The target was an orphan protein from Shewanella, possibly a single domain of it, and the binder was an antibody Fv. The site consisted largely of loops, flanked by helix and strand residues.

Target sequence: MIGTQQASTCFYLPTPPELTEKWSHLDVDATQALIELNGNHWRKVLTIMAKIVVKEQDWRQYRDRHLLKQGESIAIGANNLCREAQLHIICGKKSADDLNLDSAEFVPLDMQGTSLLKHPNKDIYLCPYLDYRQFPNIQINLLRQALGLAPLN

Starting Fv: VH: QVQLVQSGAEVKKPGASVKVSCKGSGYKFKFRNIHWVRQAPGQRLEWIGEIRPRNGKAKYNQKFKGRVTLTVDISASTAYMELSSLRSEDTAVYYCARPLSPLELSEALEIWGQGTLVTVSS VL: DVVMTQSPLSLPVTPGEPASISCRSSQSLLYSDGKNDLNWYLQKPGQSPQLLIYGASNRASGVPDRFSGSGSGTDFTLKISRVEAEDVGVYYCMQSVQLPYTFGQGTKVEIK

In silico complex, binder last:
């Protein structure tokens, strides 16, 4: 797990980033260090995470200063939902499969044939993997709307 | 209509092995774990272990370590429990059970098989 | 292992009367999310166990309103507000906070 187990939002991803032994999610430059070590792939992952959760418009400041410090965690290859979280964002088919989640129990957010699904009674979302080819900004804003957040411009 | 149907009763000698089957129907078998629980005559229920069909990984009660093996055949929607080196105290009804949905965040056992009586006697 | 202790072990009841069963654990069943991993089952004569209550207080699907669960930490109670003839059997509590999962001794409820 990356971030704090007490975070209210948990993202579920299939594979971990590379991290040094000294890396901490509490480091002032934690996300920048993670990006430098892992490259563009993880820059996109962290950027999309920030865009999904940020309450204001400045997702860059959120990604660089606040992401993973208190409100969010990442569970890698998890077999169970994180019980401490209230919001669960399941990223990609492999993450949903690892959790034994059946997409047939979920309802589309958008009737136009989106890959975004929500559980009818719980704050659990099945999403594409965190990559702009699969999760473009229009889809991010659809998820934000479902979370009660204003769209990003 | 969700069901777990177990194989029939077995009579075994001490030192033998038994393999009990548990066939799931009415749901997607790979999406739910299977637990095994036994009940000796007049005794409390005792948890044996669980298996995750999707990856075949099992967890065992240490009391049975080395004697129990849990397996699955996803194509047959069937879980198996094999108990070796049988003793008279292994005489019990053996149940398979399916927990609640992962979405309930609970390991409570929702659906139970009918049970399989295994009798170990000389 | 977490030891689960039920009382009473035998509970004769008159139909229409309330019944109450206690379950005590040797360790707290309260998880860090504020939920208790305590479950109740009924095993009717000649049948497999059936789930009644999970998470200490949540009724399983199809379980009548007369069944209720309460408690937290180490002390839990199952109540039947008005016992019916179909409620006879052995009631078990189970902890699912840590492996191995463990059950109480059972409480036999029968009509007197």
């Amino acid at each position: 797990m990356i971030g704090t187990q007490q975070a209210s939002t948990c993202f579920y991803l299939p594979t971990p980033p590379e991290l040094t032994e000294k890396w901490s999610h509490l480091d002032v430059d934690a996300t920048q260090a993670l990006i430098e070590l892992n490259g563009n792939h993880w820059r996109k992952v962290l950027t999309i995470m920030a865009k999904i959760v940020v309450k204001e418009q400045d997702w860059r400041q959120y990604r660089d200063r606040h992401l993973l410090k208190q409100g969010e965690s990442i569970a890698i290859g998890a077999n169970n939902l994180c019980r401490e979280a209230q919001l669960h964002i399941i990223c990609g088919k492999k993450s949903a499969d690892d959790l034994n989640l059946d997409s047939a129990e979920f309802v589309p957010l958008d009737m136009q044939g989106t890959s975004l699904l929500k559980h009818p009674n719980k704050d659990i979302y099945l999403c594409p993997y965190l990559d702009y080819r699969q999760f473009p900004n229009i889809q991010i804003n659809l998820l934000r709307q479902a979370l009660g957040l204003a769209p990003l411009n | 209509q969700v069901q777990l149907v177990q194989s029939g009763a077995e009579v075994k000698k001490p030192g033998a092995s038994v393999k009990v089957s548990c066939k799931g129907s009415g749901y997607k078998f790979k999406f739910r774990n299977i637990h095994w629980v036994r009940q000796a005559p007049g005794q409390r229920l005792e948890w044996i272990g669980e298996i995750r069909p999707r990856n075949g990984k099992a967890k065992y009660n240490q009391k049975f370590k080395g004697r129990v093996t849990l397996t699955v055949d996803i194509s047959a929607s069937t879980a198996y429990m094999e108990l070796s080196s049988l003793r008279s105290e292994d005489t019990a009804v053996y149940y398979c059970a399916r927990p609640l949905s992962p979405l309930e965040l609970s390991e409570a056992l929702e659906i139970w098989g009918q049970g399989t009586l295994v009798t170990v006697s000389s | 292992d977490v030891v689960m202790t039920q009382s009473p072990l035998s509970l004769p009841v008159t139909p229409g009367e309330p019944a109450s069963i206690s379950c005590r654990s040797s360790q707290s069943l309260l998880y860090s999310d504020g939920k208790n991993d305590l479950n109740w089952y009924l095993q009717k004569p000649g049948q497999s166990p059936q789930l009644l209550i999970y998470g200490a207080s949540n009724r399983a699907s199809g379980v009548p309103d007369r069944f209720s669960g309460s408690g937290s930490g180490t002390d839990f109670t199952l109540k039947i507000s008005r016992v019916e003839a179909e409620d006879v059997g052995v009631y078990y509590c189970m902890q699912s906070v840590q492996l191995p999962y463990t059950f109480g001794q059972g409480t036999k409820v029968e009509i007197k």

Numbering is sequential along each chain rather than following an antibody scheme. At the start, the light chain met target Arg83 and Glu84, while the heavy chain covered the loop from Asn100 to Asp102 and its surroundings. All structures here were predicted, and the binding outcomes were computed from them rather than measured.

## Candidate 1: heavy K28H

Heavy Lys28, in CDR-H1, lay against target Asp102 and formed a salt bridge with it. The complex bearing K28H was predicted to be about as tight as that of the parent sequence, meaning the best design so far. Histidine stayed against Asp102 and made a hydrogen bond, which may have compensated for the salt bridge. Lysine was retained.

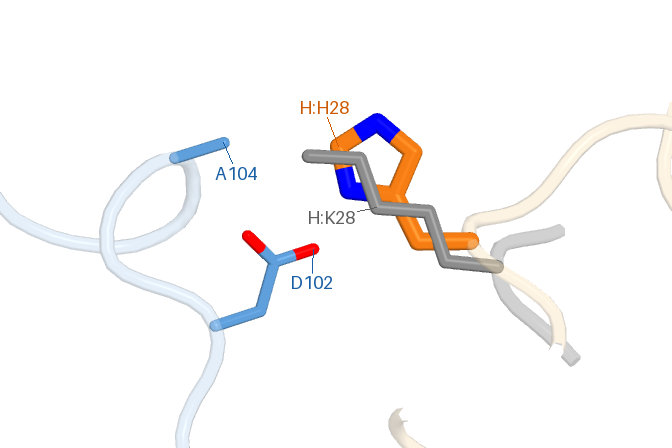
Heavy K28H with target Asp102 and Ala104, showing the old side chain in gray, the new in orange and target residues in blue. Each close-up shows one of several predicted models, with close polar atoms joined by dashes; some don't hold up in repeat predictions, and the text doesn't count them.

## Candidate 2: heavy P102S

Heavy Pro102, in CDR-H3, rested on target Asn100. Between the parent sequence and the P102S variant, the prediction favored neither, and proline stayed. Serine only grazed target Leu99 and Leu101. Other heavy residues both gained and lost contacts with Asn100, perhaps evening out the change.

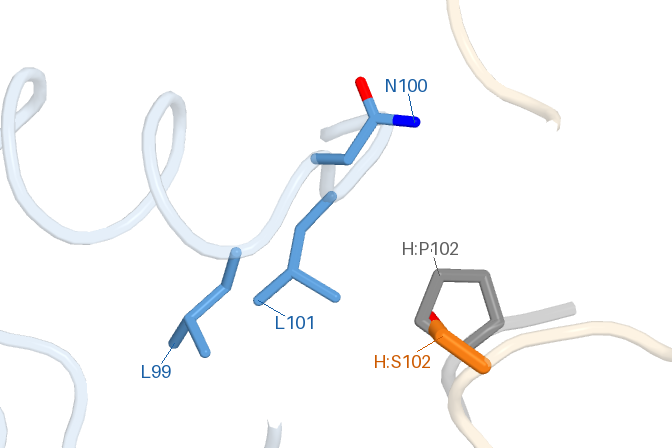
Heavy P102S with target Leu99, Asn100 and Leu101.

## Candidate 3: light D37I

Light Asp37, in CDR-L1, formed a salt bridge with target Arg83. Predicted affinity following D37I fell far below that of the parent sequence, and the swap was dropped. The variant could not be placed reliably on the target, so its contacts are unknown. Isoleucine presumably deprived Arg83 of a countercharge while offering no hydrogen bond in return.

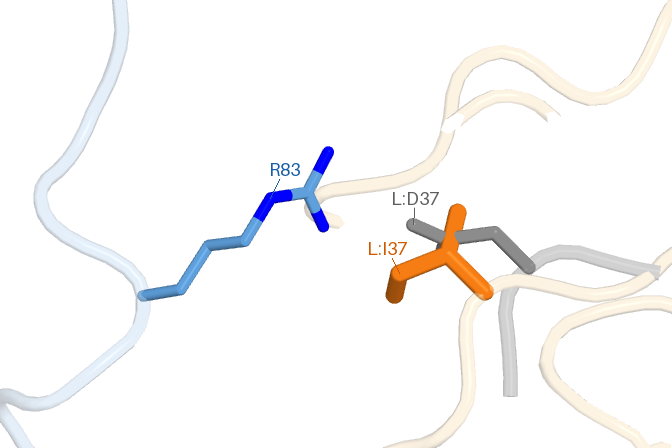
Light D37I with target Arg83.

## Candidate 4: heavy L103R

Heavy Leu103, in CDR-H3, nestled against target Leu101, Phe106, His119 and Lys122. According to the prediction, L103R made the Fv worse at holding the target, so leucine stayed. Arginine paired with target Glu105 and hydrogen-bonded to His119 but left the other three residues. The polar gains apparently did not repay the lost nonpolar packing.

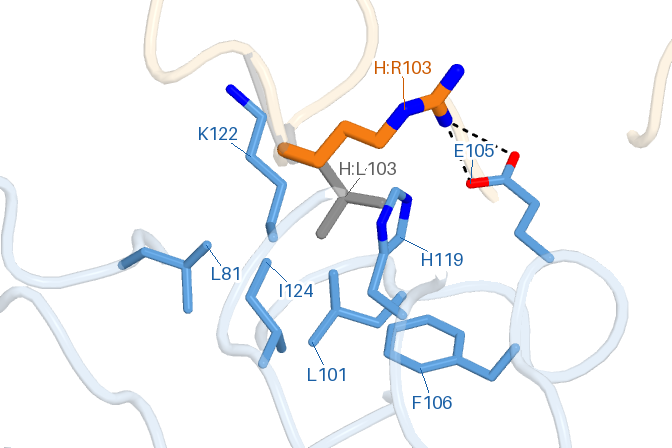
Heavy L103R with target Leu101, Glu105, Phe106, His119 and Lys122.

## Candidate 5: heavy R52N

Heavy Arg52, in CDR-H2, lay along target Asn79 and hydrogen-bonded to its backbone and to Asn100. The modelled complex bearing R52N was looser than with the parent sequence, and the swap was set aside. Asparagine bonded only to the backbone of target Asp98, probably being too short to span the original partners. Heavy Leu103 also lost touch with target Phe106.

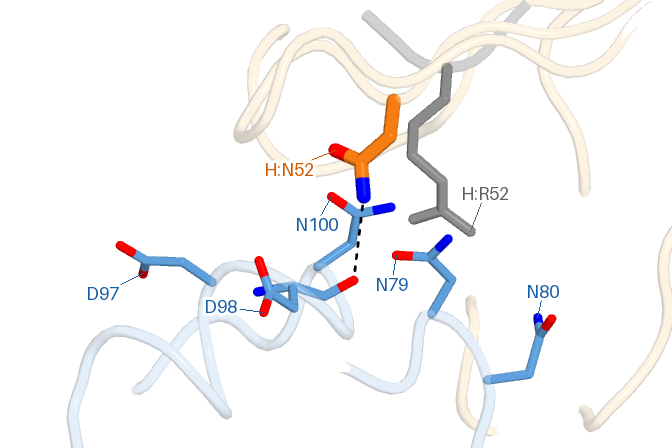
Heavy R52N with target Asn79, Asp98 and Asn100.

## Candidate 6: heavy F31E

Heavy Phe31, in CDR-H1, covered target Asn100, Leu101 and Asp102. Of the parent sequence and the F31E variant, neither was the better predicted binder, and phenylalanine remained. Glutamate sat against the like-charged Asp102. Target Asn100 lost hydrogen bonds from heavy Asn33 and Arg52 and gained one from heavy Arg54. These contacts do not explain the tolerance.

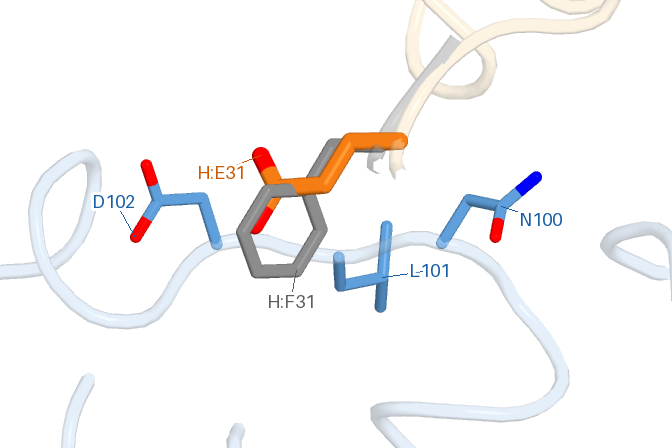
Heavy F31E with target Asn100, Leu101 and Asp102.

## Candidate 7: heavy R52K

This swap replaced heavy Arg52, the link between target Asn79 and Asn100, with lysine. Computed affinity was maintained, and the parent sequence stood. Lysine reached both residues and also bonded to the backbone of target Asp98. Heavy Leu103 lost target Phe106 here too, so the difference from asparagine more likely lay in having a long, positively charged donor.

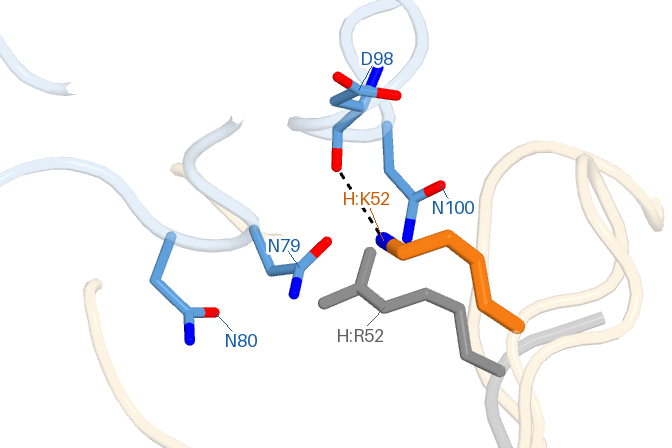
Heavy R52K with target Asn79, Asp98 and Asn100.

## Candidate 8: light D37S

D37S put a small hydroxyl side chain where light Asp37 had paired with target Arg83. In the prediction, the Fv held the target less well, and aspartate stayed. Serine hydrogen-bonded to Arg83, probably a poor substitute for a salt bridge. The heavy chain also lost some contacts with target Asp97 and Asn100.

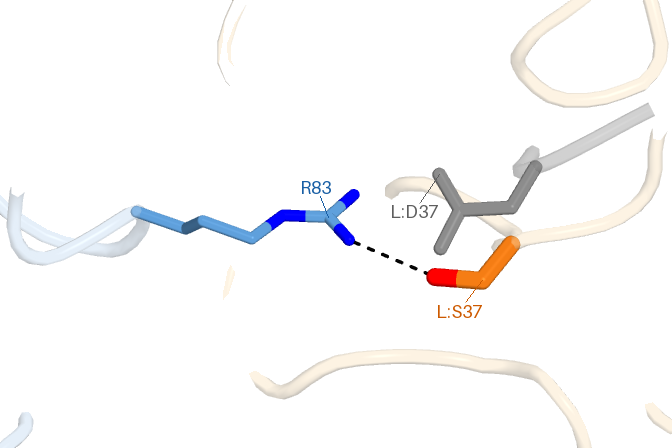
Light D37S with target Arg83.

## Candidate 9: light D37Q

D37Q exchanged light Asp37, the acid facing target Arg83, for a longer neutral amide. The resulting complex was expected to be looser than with the parent sequence and was not pursued. Glutamine hardly reached Arg83, although heavy Leu105 gained a backbone hydrogen bond to it. Together with isoleucine and serine, this suggested that the negative charge mattered.

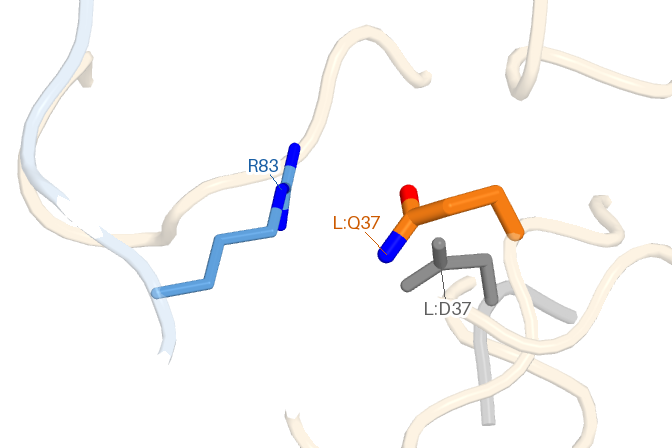
Light D37Q with target Arg83.

## Candidate 10: heavy L105Q

Heavy Leu105, in CDR-H3, leaned on target Leu81 and Arg83. Of the parent sequence and the L105Q variant, the better predicted binder was the variant, which became the new parent sequence. Glutamine kept both contacts and added a hydrogen bond to the Leu81 backbone. That bond plausibly outweighed the packing lost at target Asn100 and Phe106, and the approach of heavy Arg54 to the like-charged target Lys93.

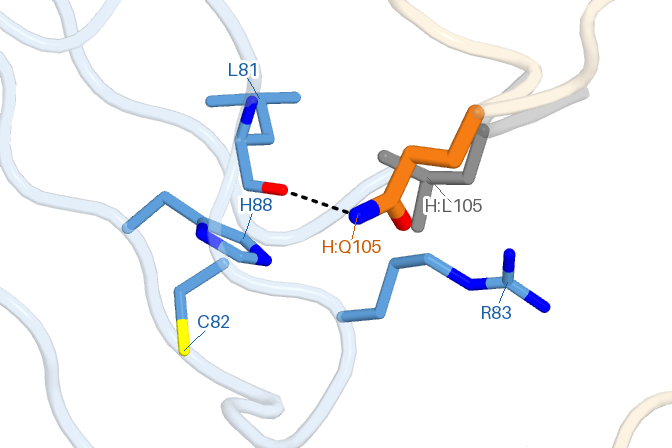
Heavy L105Q with target Leu81, Cys82, Arg83 and His88.

## Candidate 11: heavy K28Y

K28Y placed an aromatic ring where heavy Lys28 had formed its salt bridge with target Asp102. Relative to the parent sequence, predicted affinity decreased, and lysine was kept. Tyrosine only brushed Asp102. Unlike histidine, it supplied no replacement polar bond, which may account for the difference.

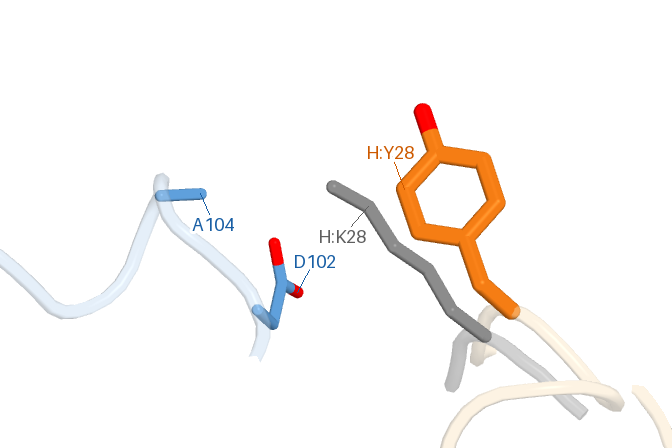
Heavy K28Y with target Asp102 and Ala104.

## Candidate 12: heavy R54N

Heavy Arg54, in CDR-H2, engaged target Asp97 through packing, a salt bridge and a bond to its backbone, but sat near target Lys93. According to the prediction, R54N made the Fv better at holding the target, and the parent sequence became heavy R54N+L105Q. Asparagine kept only the backbone bond, while heavy Phe31 regained target Asn100. Relief of repulsion may have helped, but heavy Lys30 now approached Lys93, so that explanation is incomplete.

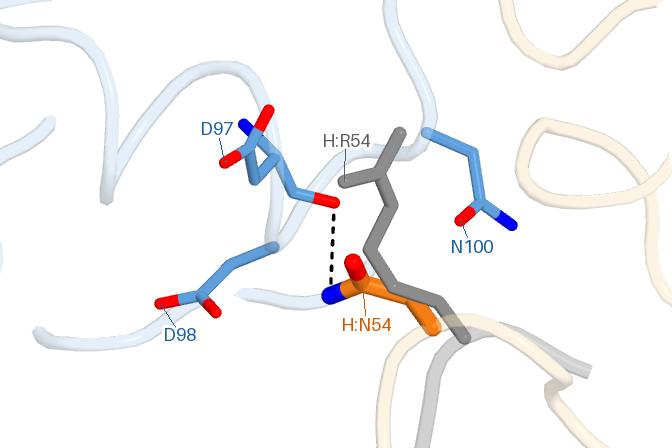
Heavy R54N with target Asp97, Asp98 and Asn100.

## Candidate 13: heavy K28H

K28H recurred in the updated parent sequence, where heavy Lys28 still paired with target Asp102. The modelled complex was about as tight with the swap as without, and lysine remained. Histidine again touched and hydrogen-bonded to Asp102, suggesting that a polar partner could suffice without a salt bridge.

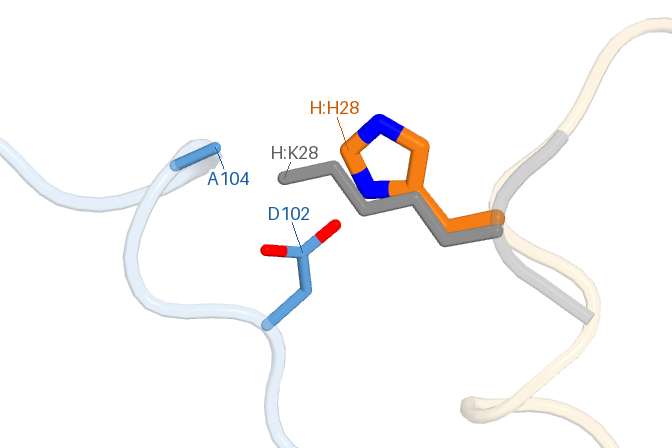
Heavy K28H with target Asp102 and Ala104.

## Candidate 14: heavy L103V

Heavy Leu103 by now contacted target Leu101, His119 and Lys122. Between the parent sequence and the L103V variant, the prediction favored the variant, and the swap was carried forward. Valine settled against target His119 and Ile124, and heavy Glu104 gained a salt bridge with Lys122. The smaller side chain may have preserved nonpolar packing while making room for that pairing.

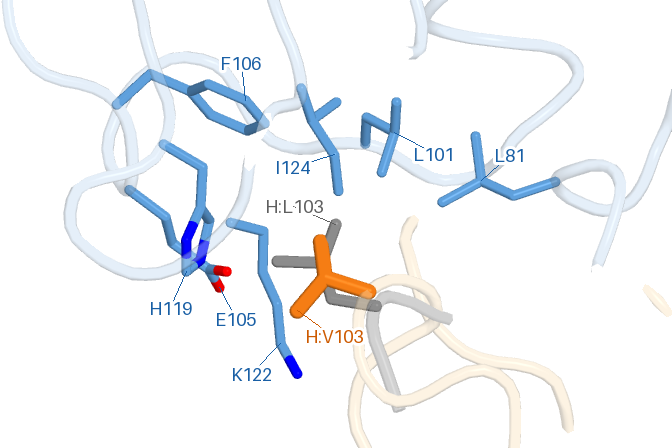
Heavy L103V with target Leu101, His119, Lys122 and Ile124.

## Candidate 15: light Y31H

Light Tyr31, in CDR-L1, lay against target Arg83 and hydrogen-bonded to Glu84. Expected affinity following Y31H stayed about level with the parent sequence, which kept tyrosine. Histidine retained the Arg83 contact without the Glu84 bond, suggesting that this bond contributed little.

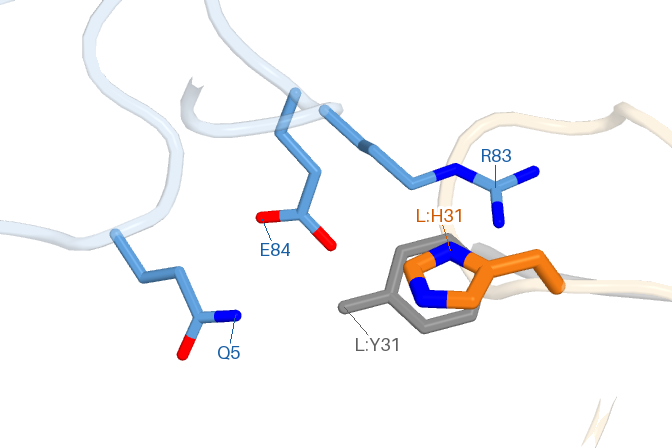
Light Y31H with target Gln5, Arg83 and Glu84.

## Candidate 16: heavy K30R

Heavy Lys30, in CDR-H1, formed a salt bridge with target Asp97 while lying near target Lys93. By the prediction, K30R left the Fv no better or worse at holding the target, and it was not adopted. Arginine merely skimmed target Asn100. Losing an attraction and a repulsion together may have cancelled out.

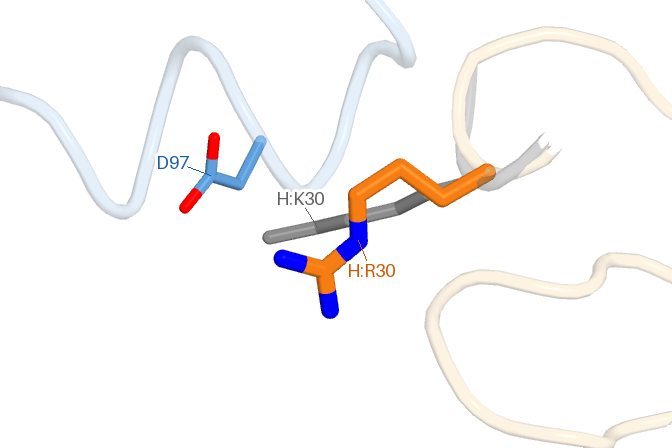
Heavy K30R with target Asp97.

## The resulting design

The best design overall was heavy R54N+L103V+L105Q, predicted to bind far better than the starting Fv, with a confidently modelled interface.

Final Fv: VH: QVQLVQSGAEVKKPGASVKVSCKGSGYKFKFRNIHWVRQAPGQRLEWIGEIRPNNGKAKYNQKFKGRVTLTVDISASTAYMELSSLRSEDTAVYYCARPLSPVEQSEALEIWGQGTLVTVSS VL: DVVMTQSPLSLPVTPGEPASISCRSSQSLLYSDGKNDLNWYLQKPGQSPQLLIYGASNRASGVPDRFSGSGSGTDFTLKISRVEAEDVGVYYCMQSVQLPYTFGQGTKVEIK

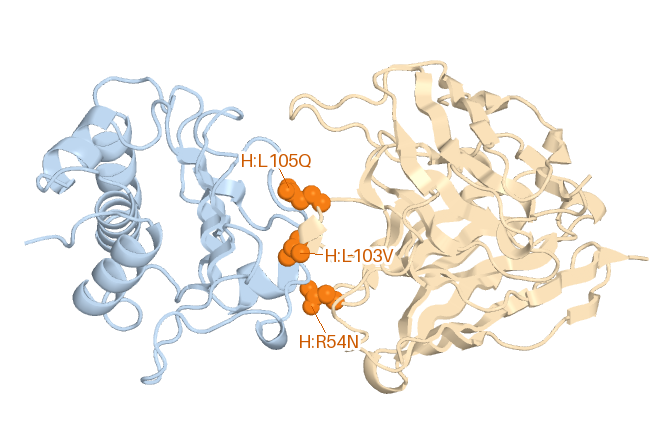
The whole final complex, with the target in pale blue, the binder in pale orange and the side chains that differ from the start as orange spheres.

## What this target wants from a binder

The predictions most clearly favored aspartate at light 37, facing target Arg83. Neutral polar replacements lowered computed affinity, and isoleucine lowered it severely. Light Asp33 supplied another salt bridge to that arginine but was never varied, while either tyrosine or histidine served at light 31.

In CDR-H3, they favored a compact nonpolar valine at heavy 103, against target His119 and Ile124, with heavy Glu104 pairing with target Lys122. At heavy 105 they preferred glutamine, which combined packing with hydrogen bonds to the backbone of target Leu81 and Cys82 in the final model.

Elsewhere, they favored arginine or lysine at heavy 52 to span target Asn79 and Asn100, asparagine over arginine at heavy 54 by the target Asp97 backbone, and lysine or histidine at heavy 28 for target Asp102. Heavy 30, 31 and 102 each tolerated the one swap tried. The predictions argued against removing the charge at light 37, shortening heavy 52 to asparagine, and placing arginine at heavy 103 or tyrosine at heavy 28.